The target was a TNase-like domain-containing protein from Pseudomonadota.

Target sequence: MFRFLRRRSRRPSPLRRFRSFGSVAILAFAGTMALNSCDVPTSVTTAPGASALPADIDFSGRVTRIVDGDTFWISGQDVRIRVWGLDAPETNRPGGAAATAAMTRLVSGQVLHCRTRDIDRFGRIVGQCFLPDGRDITREMIRSGTATEFCRFSLNYYGTC

Starting binder sequence: QNKRREYRKILRIQRRLFRRKIRKLRREGSARARQKARLYRVIGRLARKKILAARRRGFDPKKVRKAFLKFLRNLVKAGFFSMDAFRAAVNQ

Co-folded model of the target and the binder:
């Protein structure tokens, strides 16, 4: 029942790795070379007491279920959100329970406002999401010490690479 | 020339599938449907940008089509489209 043994992990060993690209077309859709998802961020929200949400929010919803420290479900879209720019261990790995607990404390029951950065090969929305007060949940999770910036995708957007 | 024609076929599938869904959502008219339509517009633009980037890089359009159809089947599995909508976009 809870057999999600896929711990993503395990990219094949280096030599067999030369087969992984099989097709360069796969890189076009599976890869994160979507240069647009690496946009240089322009909005830095900071105005306390003002609406700090970016103007380009394209969906919102209440968090209904936390999967792990960088993945959850929201209402309204009925989709799974993979949090953009955040790298958290899976719940069953060292540090995973702490990251999951931190995300739960941060977002459980909250309405999040998200911009879509990408859609991955599994159909998950890769979203940059904000609390109602404008705080970026990726930045808050990094500050919590339970998760790190996913530098290959964020390109140091949060300044912790 | 054959590559250019093959890419136009891929882009047509992308356009049909996403435009039809967005129109359906807009006809529903609710605030929730409008929010979904905005999301589908963003996803459709991302997909189109990836196809065009592959074309600029000279990727084999047969391989690009195969990968794109696999991606669309994953979107069907994730609930973004019905299988009927997917088949209709591919077969027209």
């Amino acid at each position: 029942m809870f057999r999600f043994l896929r711990r993503r992990s395990r990219r094949p060993s280096p030599l067999r790795r030369f087969r992984s690209f099989g097709s360069v077309a796969i890189l076009a859709f599976a890869g994160t070379m979507a240069l647009n998802s690496c946009d240089v961020p322009t909005s830095v929200t900071t105005a306390p007491g003002a609406s700090a949400l970016p103007a380009d929010i394209d969906f919102s919803g209440r968090v209904t279920r936390i999967v792990d420290g960088d993945t959850f479900w929201i209402s309204g879209q009925d989709v799974r959100i993979r949090v953009w720019g955040l790298d958290a261990p899976e719940t069953n790995r060292p540090g995973g329970a702490a990251a999951t607990a931190a995300m739960t404390r941060l977002v459980s029951g909250q309405v999040l406002h998200c911009r879509t950065r990408d859609i991955d090969r599994f159909g998950r929305i890769v979203g940059q999401c904000f609390l109602p007060d404008g705080r970026d949940i990726t930045r808050e999770m990094i500050r919590s010490g339970t998760a790190t910036e996913f530098c290959r995708f964020s390109l140091n957007y949060y300044g912790t690479c | 020339q054959n590559k250019r024609r093959e890419y136009r076929k891929i882009l047509r599938i992308q356009r049909r599938l996403f435009r039809r869904k967005i129109r359906k959502l807009r006809r529903e008219g609710s605030a929730r449907a409008r929010q979904k339509a905005r999301l589908y517009r963003v996803i459709g633009r991302l997909a189109r940008k990836k196809i065009l980037a592959a074309r600029r890089r000279g990727f084999d359009p047969k391989k690009v089509r195969k990968a794109f159809l696999k991606f669309l089947r994953n979107l069907v599995k994730a609930g973004f489209f019905s299988m009927d909508a997917f088949r209709a976009a591919v077969n027209q």

All structures and binding effects described here were computed rather than measured, and they may be mistaken.

The first trial put tryptophan in place of Phe80, in the loop after the binder's third helix, where the phenyl ring lay against the target's Val79 and Ile125. The edit was a predicted gain for binding. Tryptophan kept those contacts, reached the target's Ile119 and formed a hydrogen bond to the backbone of its Gly123, while the binder's Leu39 picked up target Thr116. The indole probably suited this site because it offered both a broader nonpolar face and an NH donor, which phenylalanine lacks. This design became the parent, the best so far and the basis for further edits.

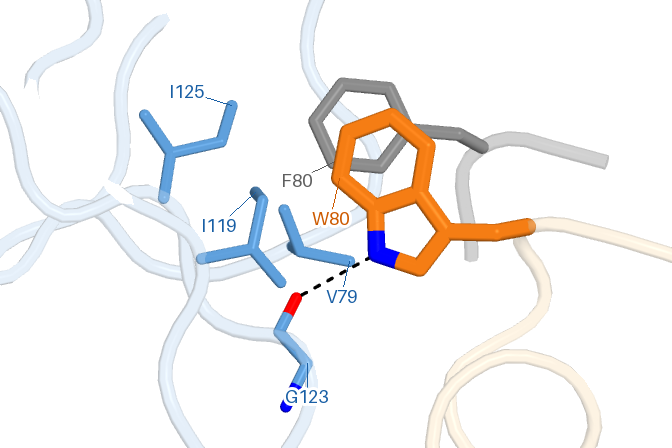
Tryptophan (orange) in place of Phe80 (gray), with the target's Val79, Ile119, Gly123 and Ile125 in blue. The close-ups each come from a single predicted structure, whose polar contacts are dashed; the discussion ignores those that don't recur across predictions.

The second trial placed leucine at the position of Glu6, a residue of the binder's first helix with no lasting target contact. This likely made the binder neither tighter nor looser than the parent. Although the binder's placement shifted, leucine also stayed clear of the target, so the added hydrophobicity apparently had nothing to act on. Glu6 was retained.

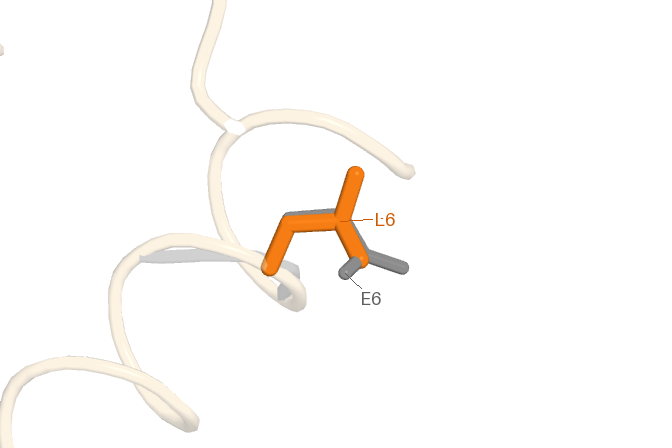
Leucine in place of Glu6, with the old binder overlaid on the new pose and no target residue near enough to draw.

In the third trial, isoleucine stood in place of Leu46, which rested against the target's Asp118 from the binder's second helix. The variant was predicted to be a stronger binder than the parent. Isoleucine rested against the same aspartate, so the contacts did not explain the improvement. Branching closer to the backbone may have given a snugger fit against this target strand. Ile46 joined Trp80 in the parent.

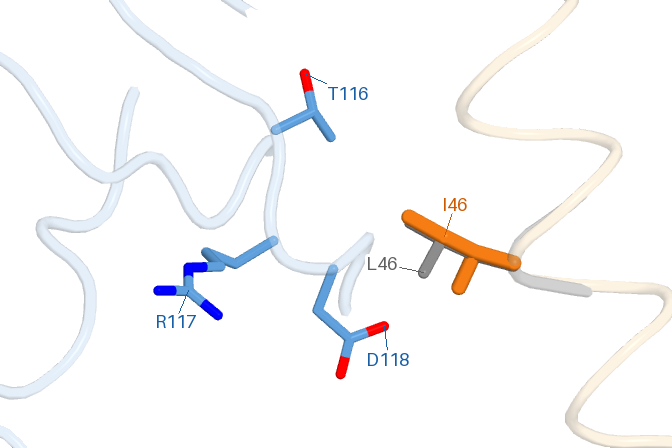
Isoleucine in place of Leu46 beside the target's Thr116, Arg117 and Asp118, with the old binder overlaid on the new pose.

The fourth trial introduced serine in place of Ala33, a second-helix residue that did not consistently meet the target. The resulting binder was a comparable hit to the parent in the prediction. The new hydroxyl found no steady partner on the target, which presumably left the interface indifferent to it, and the edit was dropped.

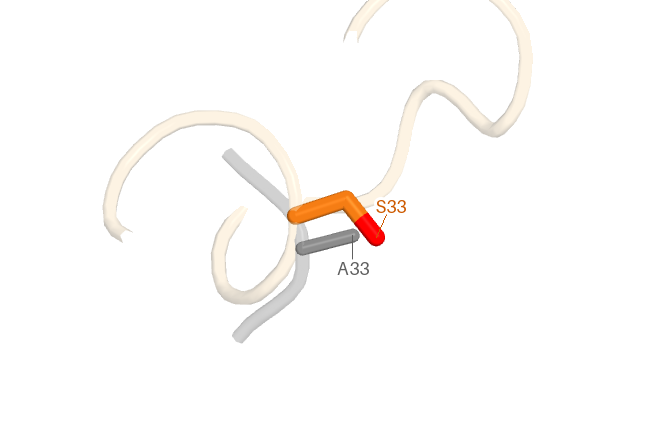
Serine in place of Ala33, with no target residue close enough to be shown.

The fifth trial tested valine in place of Phe71, whose ring extended from the binder's third helix to the target's Phe2 and Ile119. When valine was put in, predicted affinity fell sharply. The shorter side chain met only the target's Arg121, and the binder repositioned. Its Leu39, Asn74 and Leu75 gained contacts with target Ile125, Phe122 and Gly123, respectively, but its Gln35 left target Phe59 and its Lys50 left target Met1. The new contacts seemingly could not replace a flat ring long enough to cover the target's Ile119. The parent kept Phe71.

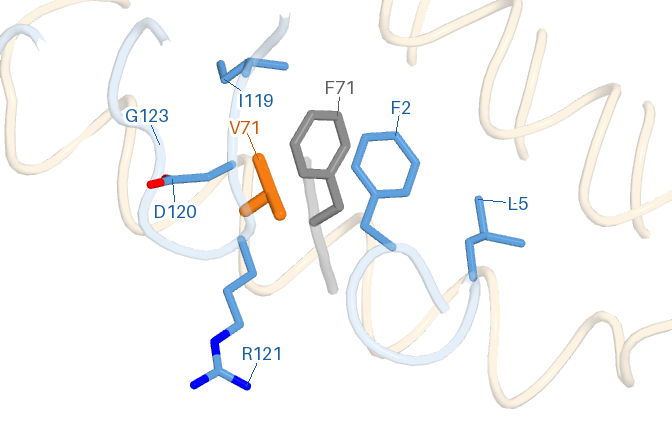
Valine in place of Phe71, shown with target residues including Phe2, Ile119 and Arg121.

In the sixth trial, arginine was put in place of Lys49, which had no stable target contact from its position on the second helix. Per the model, binding moved neither up nor down. Arginine preserved the charge and likewise found no partner. The pose changed and the binder's Lys50 lost the target's Met1, suggesting that this contact mattered little. The edit was not adopted.

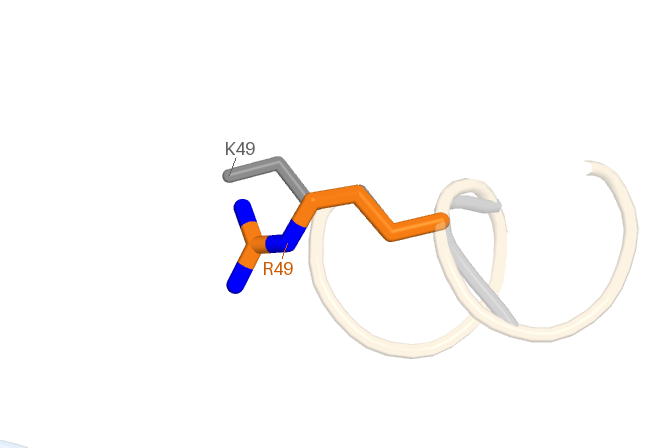
Arginine in place of Lys49, with the old binder superimposed on the new pose and no target residue within drawing range.

The seventh trial set lysine in place of Arg32, a second-helix residue that only grazed the target's Gly76 in the parent. The edit was computed to be binding-neutral. Lysine made no persistent target contact, but so marginal an interaction was probably cheap to lose, and the positive charge remained. Arg32 stayed.

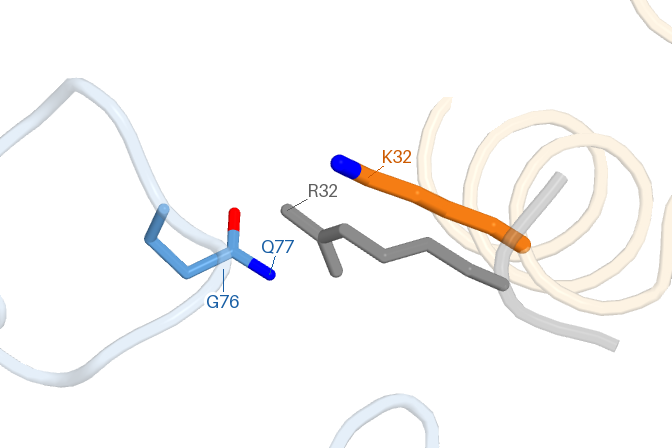
Lysine in place of Arg32, near the target's Gly76 and Gln77.

The eighth trial used leucine in place of the binder's Phe59, which lay in the loop between the second and third helices and leaned on the target's Leu27 and Ala28. This was expected to leave the binder neither tighter nor looser. Leucine had no steady hold on the target, the pose shifted, and the binder's Lys50 again parted from target Met1. The ring's packing therefore appeared dispensable, though removing it offered no advantage, and the parent was unchanged.

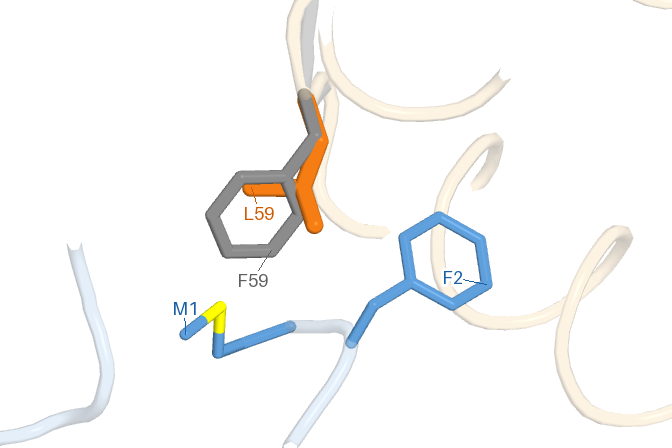
Leucine in place of the binder's Phe59, with the target's Met1 and Phe2 drawn and the old binder overlaid on the new pose.

The ninth trial put arginine in place of Leu39, on the second helix, where leucine sat against the target's strand residues Phe59 and Thr116. The variant was modelled as a much weaker binder than the parent. In an altered pose, arginine hydrogen-bonded to the target's Gln77 and lay along that residue and target Ile125. The binder's Lys36 gained a salt bridge to target Asp78, but its Gln35 lost target Phe59. A long, charged side chain was probably ill suited to this largely nonpolar patch, and the new polar interactions did not make up for the lost packing. Leu39 was kept.

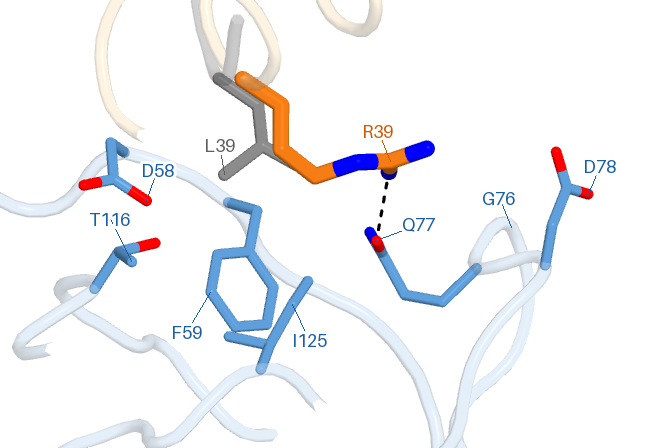
Arginine in place of Leu39, among target residues including Phe59, Gln77, Thr116 and Ile125.

The tenth trial returned to the second helix with tryptophan in place of Lys49, which still had no regular contact with the target. This binder was predicted to be a hit comparable to the parent. The indole reached the target's Leu35 and Asp39, while the binder's Gln35 lost its packing against target Phe59. The gain and loss may have cancelled, or the new contacts may have been too peripheral to matter. As with arginine here, the edit was set aside.

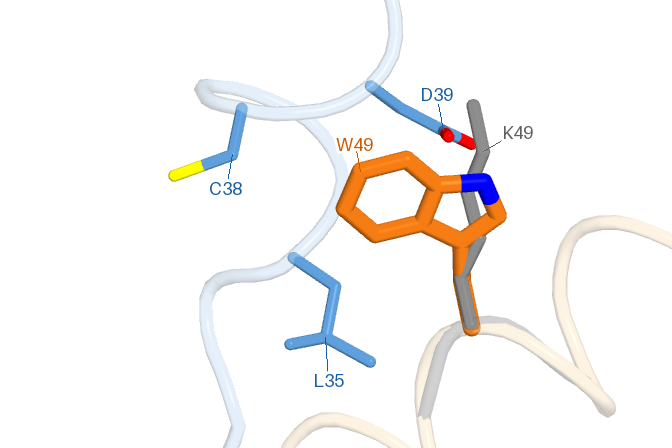
Tryptophan in place of Lys49 near the target's Leu35, Cys38 and Asp39, with the old binder overlaid on the new pose.

The eleventh trial placed leucine where Ala78, on the third helix, had lightly brushed the target's Val79, Phe122 and Gly123. With leucine in the binder, computed affinity fell. The side chain pressed against target Gly123 and the pose moved. The binder's Leu39 gained target Ile125 and its Phe71 gained target Arg121, but its Phe68 and Phe71 both lost target Phe2, and its Lys50 lost target Met1. The binder probably approached the target too closely here to accommodate the extra bulk without rearranging. Ala78 remained.

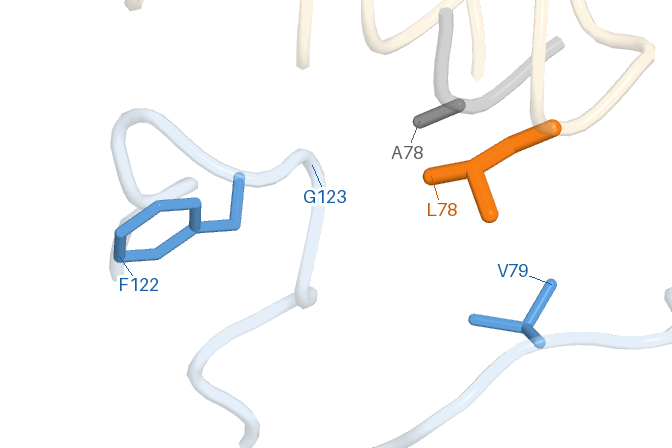
Leucine in place of Ala78, beside the target's Val79, Phe122 and Gly123.

The twelfth trial examined arginine in place of Lys50, a second-helix residue that formed a salt bridge with the target's Asp118 and lay against its Met1 and Phe2. According to the model, binding moved downward. Arginine kept the salt bridge and the Phe2 contact in a shifted pose, losing only Met1. Because that contact had disappeared harmlessly in earlier trials, it was an unconvincing explanation. The broader guanidinium group may simply have fitted less well than the lysine amine, which was retained.

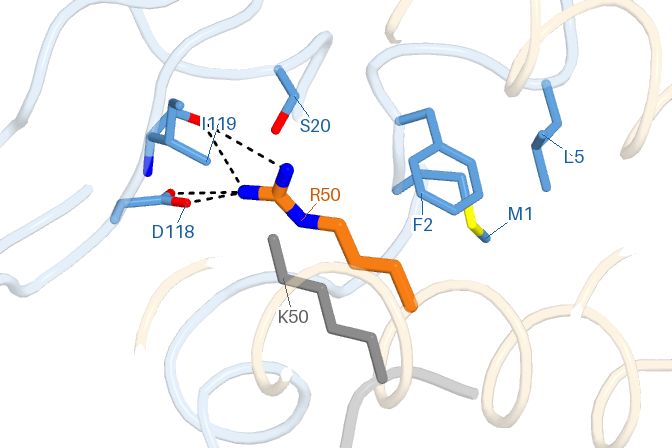
Arginine in place of Lys50, with target residues including Met1, Phe2 and Asp118.

In the thirteenth trial, leucine stood in place of Ala47, which just reached the target's Phe2 from the second helix. The edit was a modelled gain for binding. Leucine made only light contact with the target's Phe2 and Ile119, but the pose adjusted, giving the binder's Lys36 a salt bridge to target Asp78 and bringing its Phe71 against target Arg121. A medium-sized aliphatic side chain may have filled spare room and helped seat the helices, so the benefit could have been largely indirect. Leu47 was carried forward with Ile46 and Trp80.

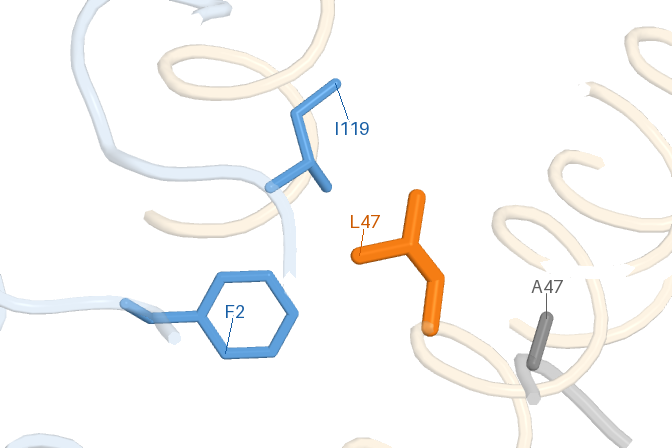
Leucine in place of Ala47, next to the target's Phe2 and Ile119.

The fourteenth trial put glycine in place of Arg38, a second-helix residue in glancing contact with the target's Asp58. The binder likely became neither tighter nor looser than the new parent. Glycine made no steady contact, and in the shifted pose the binder's Ala67 met the target's Ile26. Despite their opposite charges, the arginine and aspartate had apparently contributed little as a pair. The edit was not kept.

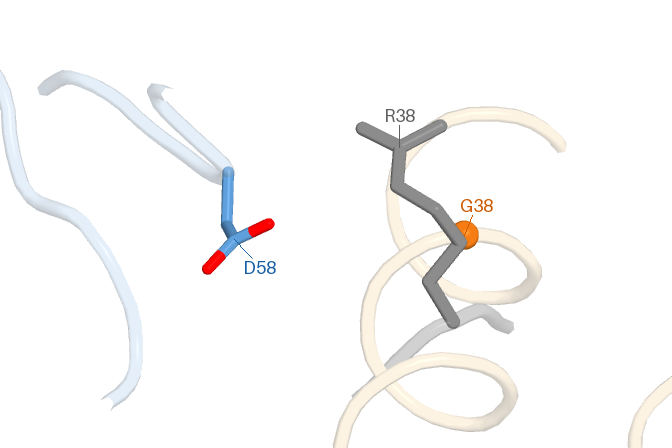
Glycine in place of Arg38, near the target's Asp58.

The fifteenth trial introduced histidine in place of Phe71, which by then lay against the target's Phe2, Ile119, Asp120 and Arg121. In predicted binding, the variant was no different from the parent. With the binder repositioned, histidine contacted the target's Phe29, Ile119 and Asp120 and hydrogen-bonded to the backbones of Phe29 and Asp120. Unlike valine, it preserved a flat ring against Ile119, and its hydrogen bonds may have offset its lower hydrophobicity. Phe71 remained in the parent.

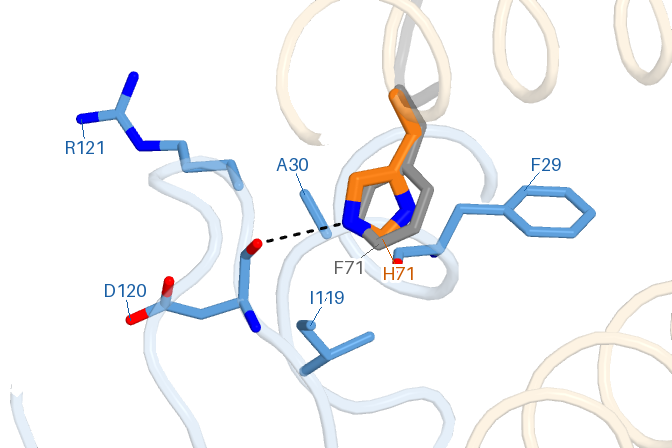
Histidine in place of Phe71, with target residues including Phe29, Ile119 and Asp120 and the old binder overlaid on the new pose.

The sixteenth trial tested tyrosine in place of Val64, a third-helix residue without a lasting target contact. The model made this binder a comparable hit to the parent. Tyrosine reached the target's Phe29, and the binder's Leu47 settled more firmly against target Ile119 as the pose changed. Why these additions brought no benefit was unclear from the contacts. Val64 was retained.

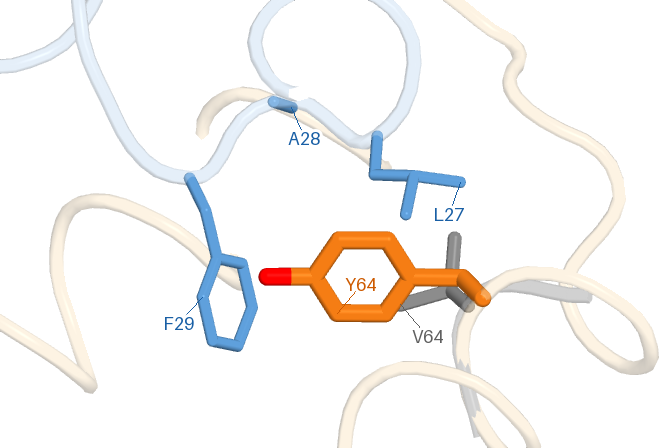
Tyrosine in place of Val64 near the target's Leu27, Ala28 and Phe29, with the old binder superimposed on the new pose.

The seventeenth trial set tryptophan in place of Leu47, which lightly touched the target's Phe2 and Ile119. Once tryptophan was in the binder, expected affinity fell. The indole only skimmed target Ile119, the pose shifted, and the binder's Val42 came away from target Thr116. Taken with alanine and leucine, this suggested a limited space that alanine underfilled and tryptophan exceeded. The parent kept Leu47.

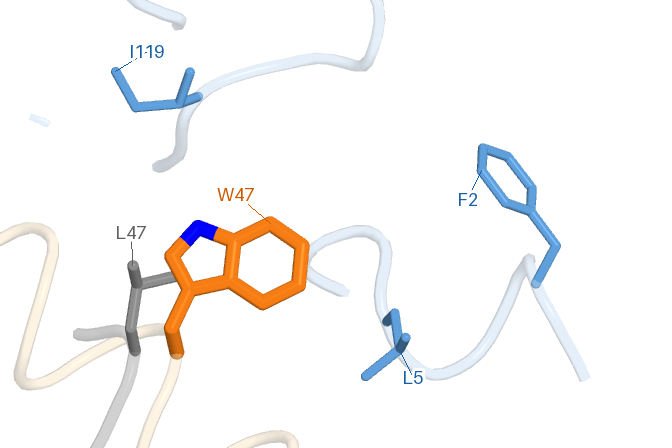
Tryptophan in place of Leu47, with the target's Phe2, Leu5 and Ile119.

The eighteenth trial put phenylalanine in place of Ala54, late in the second helix and out of steady contact with the target. Modelled binding moved neither up nor down. The ring met the target's Ala28 and Phe29 in a changed pose. The binder's Lys49 also formed a salt bridge with target Asp39, its Lys50 hydrogen-bonded to the backbone of target Phe29, and its Ala67 touched target Ala25. This part of the target may have adapted too readily to provide a firm anchor. The edit was not adopted.

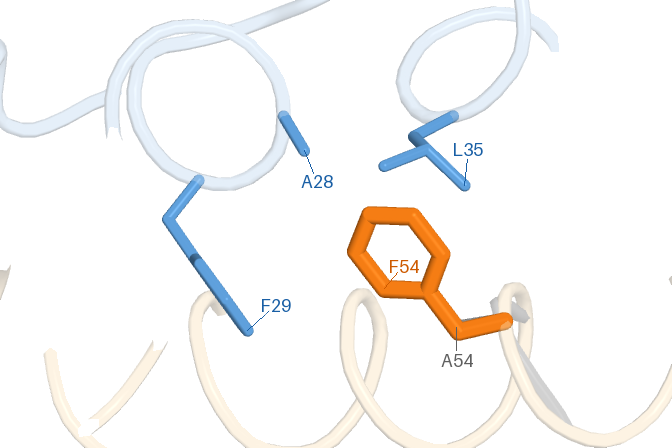
Phenylalanine in place of Ala54 beside the target's Ala28, Phe29 and Leu35, with the old binder overlaid on the new pose.

The best design overall was thus the one from the thirteenth trial, carrying isoleucine in place of Leu46, leucine in place of Ala47 and tryptophan in place of Phe80. It was predicted to bind far better than the starting design, and its interface was modelled with confidence.

Final binder sequence: QNKRREYRKILRIQRRLFRRKIRKLRREGSARARQKARLYRVIGRILRKKILAARRRGFDPKKVRKAFLKFLRNLVKAGWFSMDAFRAAVNQ

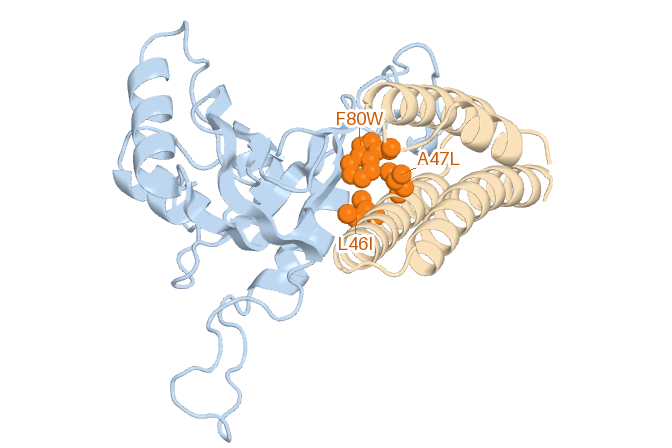
The whole final complex, with the target in pale blue, the binder in pale orange and the side chains that differ from the start as orange spheres.

The predictions favored a binder that covered the target's strand surface around Phe59, Thr116, Ile119 and Ile125 with nonpolar side chains of well-matched size. On the binder's second helix, this meant leucine at position 39, isoleucine at 46 and leucine at 47, alongside the untested Val42 and Ile43. Position 71 called for a ring against target Ile119, with phenylalanine and histidine both serving, and position 80 for tryptophan, which combined packing with a hydrogen bond to the backbone of target Gly123. Lysine was preferred to arginine at binder position 50, opposite target Asp118. Polar contacts completed the final interface, though none was shown to be essential: the binder's Arg32 and Lys36 paired with target Asp78, and its Gln35 and Asn74 bonded to the backbones of target Ser60 and Arg121, respectively.

The predictions disfavored arginine at binder position 39, a short branched residue at 71, added bulk at 78 and a side chain as large as tryptophan at 47. Extra contacts with the target's stretch from Ala25 to Asp39 brought no computed benefit, nor did edits that stayed clear of the target. What the models rewarded was a closer fit at and around the strand surface that the binder already covered.